# Mutational analysis of a minibinder against a Paenibacillus STAS/SEC14 domain-containing protein

Target sequence: MMTTFFTTDSATVSWNEKAKAVHVEFNTFVHSNELREICDKAMELQQQKGAQRMISDNRKLTVISQEDQEWISTVHNQRIQDSGIKFVAIVLPEKTIGKISMKRVVASSVAFDDIKTAFESFDTVEGAEEWLNS

Starting binder sequence: SDEADEAVVQASFALAKAGKNDAAKAAARAFLKLYPPSNQMEVTVRLLEKVGDRMLALMAEGKEESEDYISLPTLENILTDVLKEVYDAQQ

The two are predicted to dock like this:
């Protein structure tokens, strides 16, 4: 069961009760202020729930600018680490170019010194939920 | 037509390869204005996918030195700049 917390035309932040996770779904291009707003709302929900798990559903994502990739892999990921999130499931974009972009972001994310958060990639939301519940 | 549209976008990428990034972005913007604003995001995403797939094929063949190759980060930057303008114009 998914309960919507915040939504725009480009993305939705929900509580995923099945996985006990903050669930972010990107449905199209996002940039700059909107990307930051979606990520801010995800962290707001994380704090409200005391969540230790996150799902990022990127199946329909196509492109993220280099500037925004840098922001995600530094500022936002540091915030994720500091919040108490222990597991992040990344559902990869369906298109090959998106997969390569997202794998670059994931590789940058796991390069943190003393990284404590486990990142894993999946092709489906169902696989991500199974991993989080295992 | 989709073939003519792809040719215009390919010309924009040739300009970017030659280091003419501002001209490349201007050409892409001019092309997109041929479509109603409601279609411009869909058209841009479609073209990104087609050009991206072509660049990945060149990489798989080891042809990053080809005149037709544009790195994925450069492609991402050009198209995200154009997409930002389309998005902002519709707000």
């Amino acid at each position: 069961m998914m309960t919507t917390f915040f939504t725009t035309d480009s993305a939705t932040v929900s509580w995923n009760e099945k996985a006990k996770a903050v669930h972010v779904e990107f449905n199209t291009f996002v940039h700059s202020n909107e990307l930051r707003e979606i990520c801010d709302k995800a962290m707001e929900l994380q704090q409200q729930k005391g969540a230790q798990r996150m799902i990022s559903d990127n199946r329909k994502l196509t492109v993220i600018s280099q500037e925004d990739q840098e922001w995600i892999s530094t500022v936002h990921n540091q915030r994720i680490q500091d919040s108490g999130i222990k597991f992040v499931a990344i559902v990869l974009p369906e298109k090959t170019i998106g997969k390569i972009s997202m794998k670059r972001v994931v590789a940058s994310s796991v390069a943190f010194d003393d990284i404590k958060t486990a990142f894993e990639s999946f092709d489906t939301v169902e696989g991500a939920e199974e991993w989080l519940n295992s | 037509s989709d073939e003519a549209d792809e040719a215009v976008v390919q010309a924009s990428f040739a300009l970017a390869k030659a280091g003419k990034n501002d001209a490349a972005k201007a050409a892409a913007r001019a092309f997109l204005k041929l479509y109603p604003p409601s279609n411009q995001m869909e058209v841009t995403v479609r073209l990104l996918e087609k050009v991206g797939d072509r660049m990945l094929a060149l990489m798989a063949e080891g042809k990053e030195e080809s005149e037709d190759y544009i790195s994925l980060p450069t492609l991402e930057n050009i198209l995200t700049d154009v997409l930002k303008e389309v998005y902002d114009a519709q707000q």

The target was a STAS/SEC14 domain-containing protein from Paenibacillus. The site included its loop residues Ser10, Thr28 to His31, Thr62, Val63, Ser65 and Lys95, and its helical residues Glu34, Gln66, Thr96, Ile97, Ile100, Ser101 and Arg104. The starting 91-residue binder could not be placed reliably on the target.

All structures, and all gains, losses and neutral effects, were computed rather than measured. Each candidate introduced mutations into the working design, the best binder up to that point, and was compared with it.

## Thr80→Ser

Thr80→Ser was predicted to be affinity-neutral. Removing a methyl group from this helix 4 residue left the binder without a defined binding mode, and the starting sequence remained the working design.

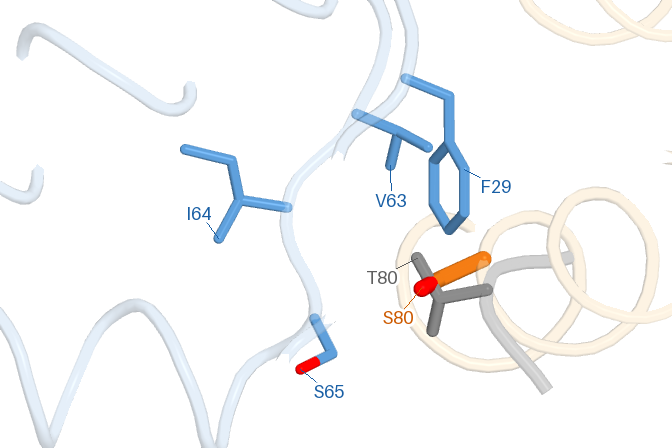
Thr80→Ser near target Phe29, Val63 and Ser65, with the old side chain in gray, the new one in orange and target residues in blue. Only one of the repeated predictions is pictured each time, with dashes for its possible hydrogen bonds; the description keeps to bonds found in a majority of the models.

## Met41→Gln

After Met41→Gln, the binder was predicted to hold the target about as tightly as before. This helix 3 side chain became more polar, but neither version docked convincingly, and the mutation was not retained.

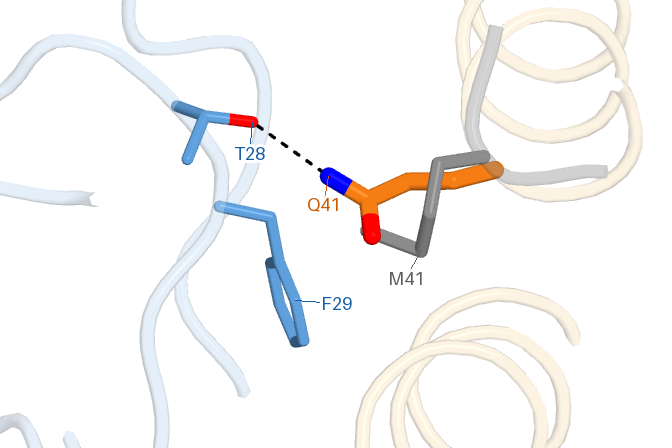
Met41→Gln near target Thr28 and Phe29.

## Leu83→Lys

The Leu83→Lys variant was predicted to bind less tightly than the working design and was discarded. A charge replaced a hydrophobic side chain in helix 4, although without a reliable complex the loss could not be traced to any contact.

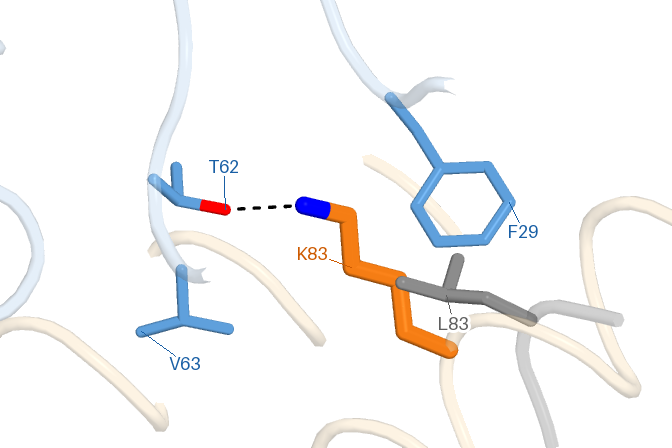
Leu83→Lys near target Phe29, Thr62 and Val63.

## Ala30→Gln

For Ala30→Gln, the computed effect on binding was neutral. The longer, polar side chain in helix 2 left the binder's placement unresolved and was not adopted.

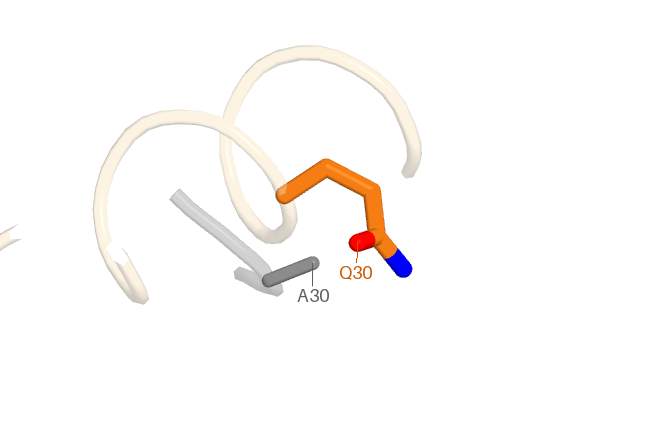
Ala30→Gln, with no target residue close enough to be drawn.

## Glu49→Pro

Glu49→Pro weakened predicted affinity and was dropped. Proline removes a charge and a backbone hydrogen-bond donor from helix 3, either of which might have mattered, but no trustworthy interface was available to show it.

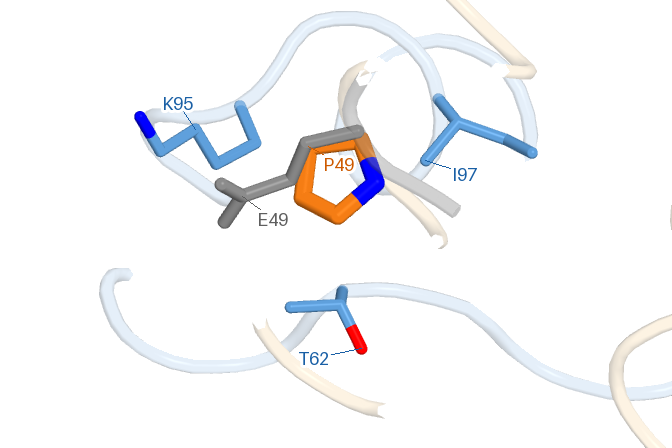
Glu49→Pro near target Thr62, Lys95 and Ile97.

## Glu49→Asn, Leu72→Phe and Thr80→Pro

The combination of Glu49→Asn, Leu72→Phe and Thr80→Pro was predicted to reduce affinity and was rejected. Docking remained uncertain. Proline may have distorted helix 4, but its effect could not be separated from the added bulk in that helix or the lost charge in helix 3.

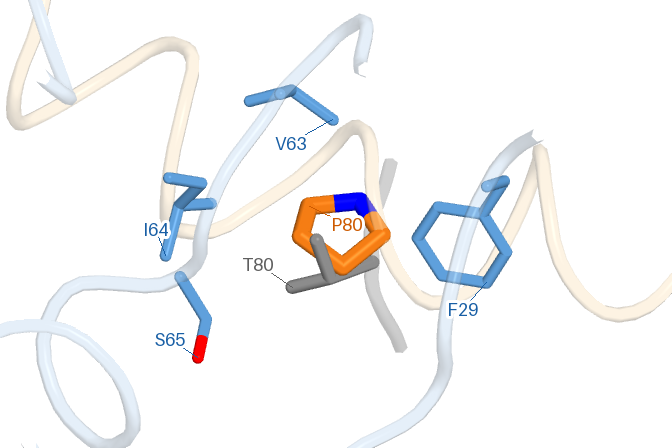
Thr80→Pro near target Phe29, Val63 and Ser65.

## Met41→Tyr, Leu83→Ile and Lys84→Asp

With Met41→Tyr, Leu83→Ile and Lys84→Asp, the modelled binder held the target more loosely than the working design did. Helix 3 gained an aromatic ring, and helix 4 a β-branched residue and a charge reversal. No defined interface emerged to explain the decline, and none was kept.

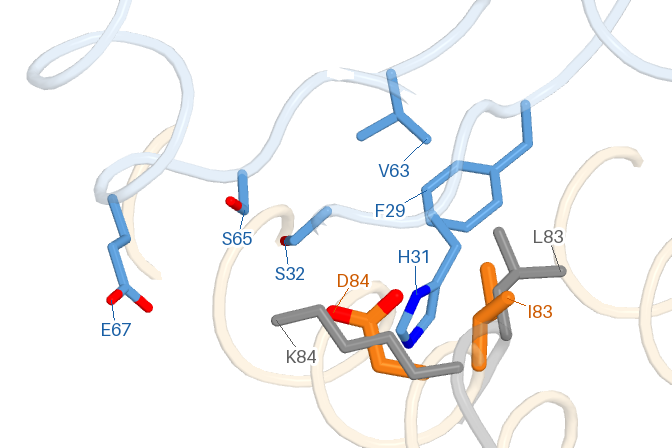
Lys84→Asp and Leu83→Ile near target Phe29, His31, Val63 and Ser65.

## Glu49→Arg

The Glu49→Arg complex was computed to be weaker than that of the working design, so glutamate stayed. The binding mode was still undetermined, but losses with both proline and arginine suggested that the acidic side chain was useful.

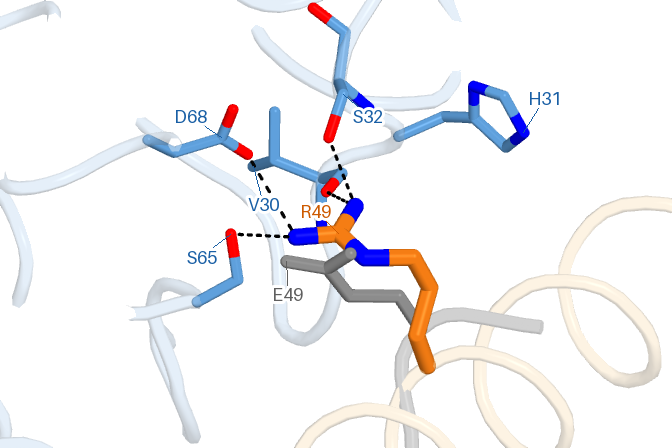
Glu49→Arg near target Val30, His31, Ser65 and Asp68, with the old binder laid onto the new pose.

## Leu48→Ala

The binding prediction for Leu48→Ala was neutral, and leucine was retained. Because neither version had a settled position on the target, this truncation in helix 3 said little about leucine's value within an interface.

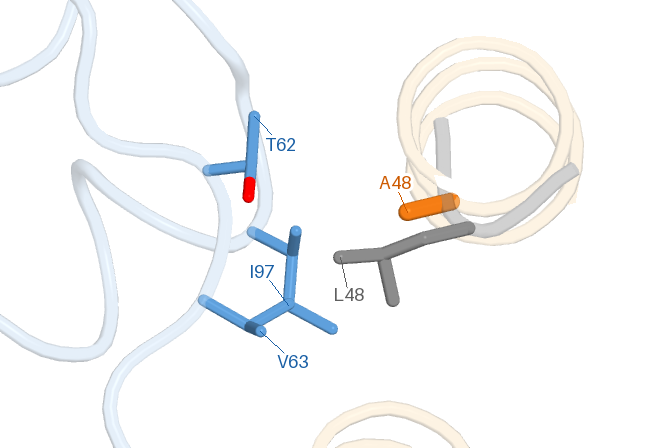
Leu48→Ala near target Thr62, Val63 and Ile97.

## Leu56→Tyr, Lys84→Ile and Tyr87→Lys

Together, Leu56→Tyr, Lys84→Ile and Tyr87→Lys improved predicted affinity, and this candidate became the working design. A well-defined complex appeared for the first time. In helix 3, Tyr56 lay against target Thr96 and Ile100. In helix 4, Ile84 rested on target Phe29 and His31. Binder Lys87 also touched target Phe29, hydrogen-bonded to its backbone and to Ser10, and formed a salt bridge with Glu34.

Isoleucine plausibly suited the target's ring side chains better than lysine had, while the new lysine could reach the polar groups beside them. No mutation could be credited individually.

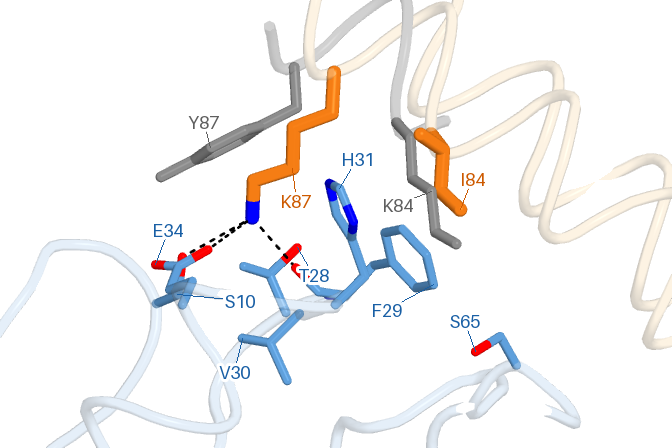
Tyr87→Lys and Lys84→Ile near target Ser10, Phe29, His31 and Glu34.

## Leu48→Tyr, Glu49→Gln and Glu76→Phe

The set Leu48→Tyr, Glu49→Gln and Glu76→Phe was predicted to lower affinity and was discarded. In the working design, Leu48 contacted target Thr62, Val63 and Ile97, and Glu49 lay against target Lys95. Glu76, in helix 4, touched target Val63, hydrogen-bonded to Gln69 and Ser101, and paired with Arg104.

The variant no longer docked reliably. Removing acidic groups near basic target residues and adding bulky rings were both plausible causes.

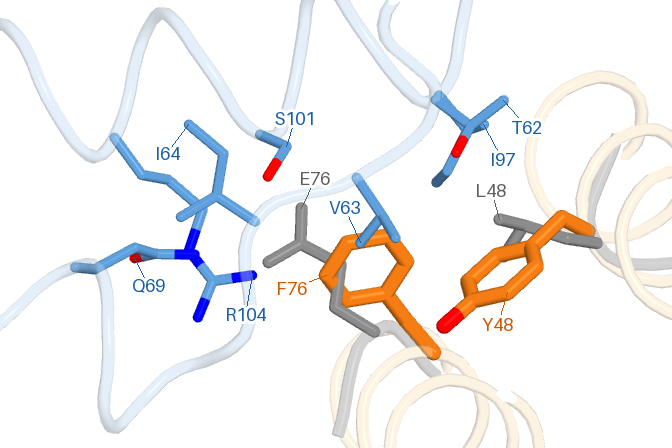
Glu76→Phe and Leu48→Tyr near target Val63, Gln69, Ile97, Ser101 and Arg104.

## Gly52→Ala

After Gly52→Ala, predicted binding was about as tight as in the working design, which was left unchanged. Glycine, in helix 3, had made no consistent target contact, whereas alanine reached Ile97. Binder Val45 gained contact with target Lys95, and binder Glu49 gained hydrogen bonds to target Thr96. However, binder Leu48 lost target Val63 and Ile97, and binder Leu72 also lost Ile97. The gains and losses appeared to cancel.

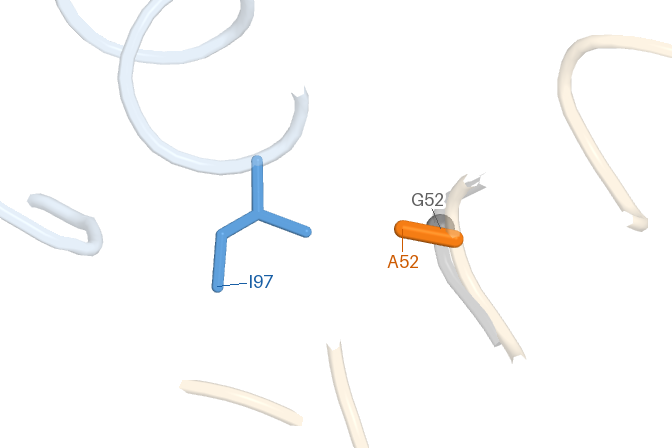
Gly52→Ala beside target Ile97.

## Gly52→Gln, Lys87→Phe and Asp88→Arg

The variant carrying Gly52→Gln, Lys87→Phe and Asp88→Arg was predicted to bind far less tightly and was rejected. It had no dependable binding mode. Phenylalanine could not reproduce the polar bonds of Lys87 to target Ser10, Phe29 and Glu34. Arginine reversed the charge of a helix 4 residue that had grazed target His31, and glutamine added bulk where glycine had no side chain. Their contributions could not be separated.

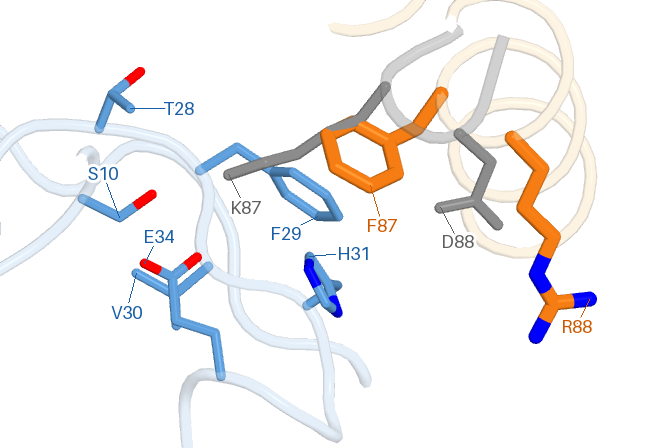
Lys87→Phe and Asp88→Arg near target Ser10, Phe29, His31 and Glu34.

## Met59→Glu

For Met59→Glu, the computed effect on binding was favorable, and the mutation entered the working design. Neither side chain at this helix 3 position contacted the target consistently. Elsewhere, binder Met41 gained contact with target Phe29. The contacts did not clearly explain the improvement, which may have been indirect.

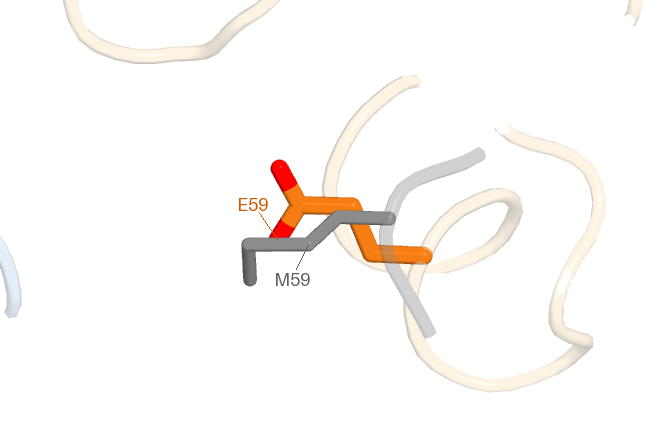
Met59→Glu, with no target residue close enough to be drawn.

## Thr80→Val

Thr80→Val greatly improved predicted affinity and was carried forward. Threonine had contacted target Phe29, Val63 and Ser65, and valine kept Val63 and Ser65. Valine has nearly the same shape but carries a methyl in place of the hydroxyl, so it probably avoided the cost of burying a polar group against Val63. Serine, which had made no difference in the starting design, retained such a hydroxyl.

Elsewhere, Val45 gained target Lys95, and Glu49 hydrogen-bonded to the side chain and backbone of target Thr96. The same additions had accompanied the neutral Gly52→Ala, so they were unlikely to be the whole explanation. Binder Leu48, Tyr56 and Glu76 lost their contacts with target Val63, Ile100 and Ser101, respectively.

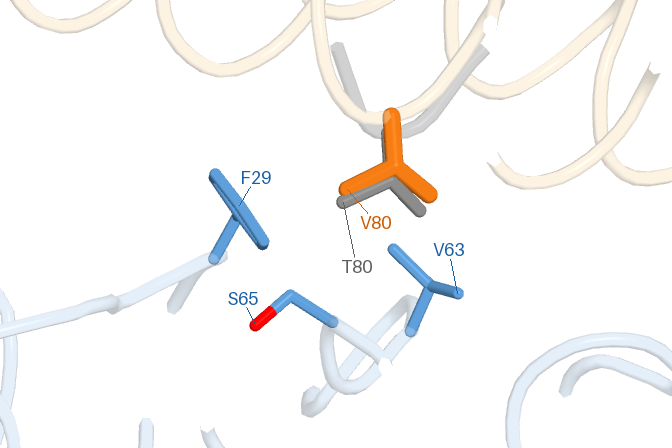
Thr80→Val near target Phe29, Val63 and Ser65.

## Gly52→Glu

Gly52→Glu was predicted to reduce affinity sharply and was not kept. Glycine had only brushed target Thr96, Ile97 and Ile100. Glutamate pressed against both isoleucines and hydrogen-bonded to the backbone of target Gly98. Binder Leu48 shifted from target Ile97 to Val63, while binder Val45 and Glu49 lost their packing with target Lys95.

Despite its new contacts, a long, charged side chain seemed ill-suited to this close, largely nonpolar space. That reading also fitted the tolerance of alanine and the decline of the glutamine-containing candidate.

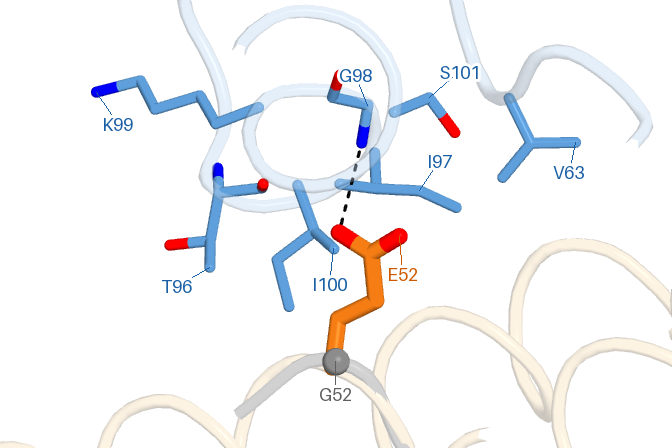
Gly52→Glu near target Thr96, Ile97, Gly98 and Ile100.

## Lys87→Asp

After Lys87→Asp, the binder was predicted to hold the target about as tightly as the working design did, and lysine was retained. Aspartate gave up the salt bridge to target Glu34 and the hydrogen bonds to Ser10 and the Phe29 backbone. It still touched target Phe29 and formed a hydrogen bond to His31, while binder Tyr56 lost target Thr96. Tolerance of a charge reversal suggested that the salt bridge was dispensable, at least when another polar contact was available.

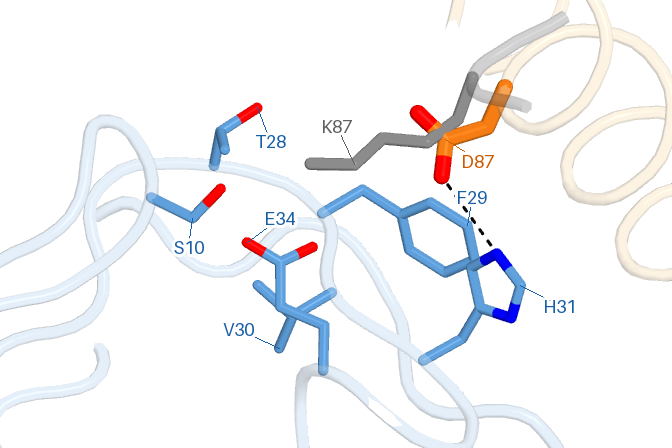
Lys87→Asp near target Ser10, Phe29, His31 and Glu34.

## Leu83→Phe

The Leu83→Phe complex was predicted to be far weaker than that of the working design, and leucine stayed. Leucine had rested on target Phe29, and phenylalanine reached Val63 as well. However, the hydrogen bonds from binder Asn77 to target Gln66 and from binder Asp88 to target His31 disappeared. The larger ring may have displaced helix 4. With the earlier loss for lysine, this suggested a need for a nonpolar side chain of moderate size.

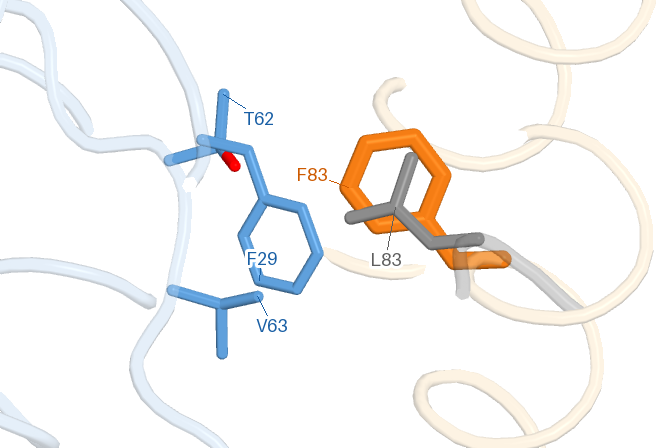
Leu83→Phe near target Phe29, Thr62 and Val63.

## Final design and target preferences

The best design was the Thr80→Val candidate, which also carried Leu56→Tyr, Met59→Glu, Lys84→Ile and Tyr87→Lys. It had a well-defined modelled interface and far stronger predicted binding than the starting binder.

Final binder sequence: SDEADEAVVQASFALAKAGKNDAAKAAARAFLKLYPPSNQMEVTVRLLEKVGDRMYALEAEGKEESEDYISLPTLENILVDVLIEVKDAQQ

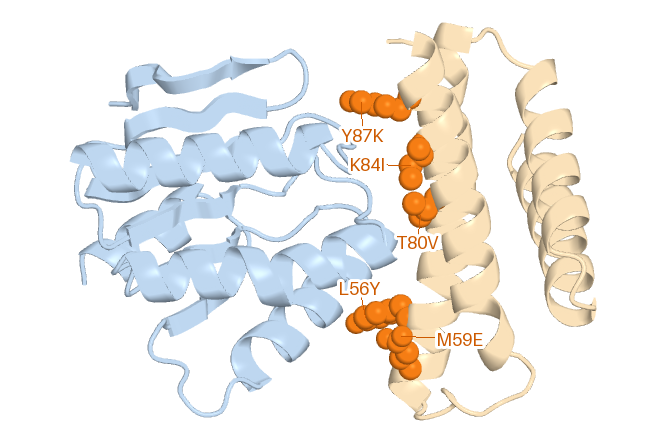
The final complex, with the target in pale blue, the binder in pale orange and side chains that differ from the start as orange spheres.

The predictions favored an aliphatic face on binder helix 4, with Val80 against target Val63 and Ser65, Leu83 on Phe29, and Ile84 on Phe29 and His31. Valine in place of threonine at position 80 gave the largest predicted gain. Polar residues bordered this face: binder Glu76 paired with target Arg104, Asn77 bonded to target Gln66, and Asp88 to target His31. Position 87 accepted either lysine or aspartate.

On helix 3, the predictions favored Glu49, which lay against target Lys95 and hydrogen-bonded to Thr96 and the Ile97 backbone, and glycine or alanine at position 52. Binder Val45, Leu48, Met55 and Tyr56 covered target Thr62, Lys95, Thr96, Ile97 and Ile100, and binder Asp53 bonded to target Thr96, although their individual importance in the docked complex was not established. Glu59 was favored without a steady contact of its own.

The predictions disfavored proline or arginine at binder position 49, a long charged side chain at 52, and lysine or phenylalanine at 83. At positions 52 and 83, larger side chains touched more of the target yet gave much weaker predicted binding, suggesting that matching size and polarity mattered more than adding contacts.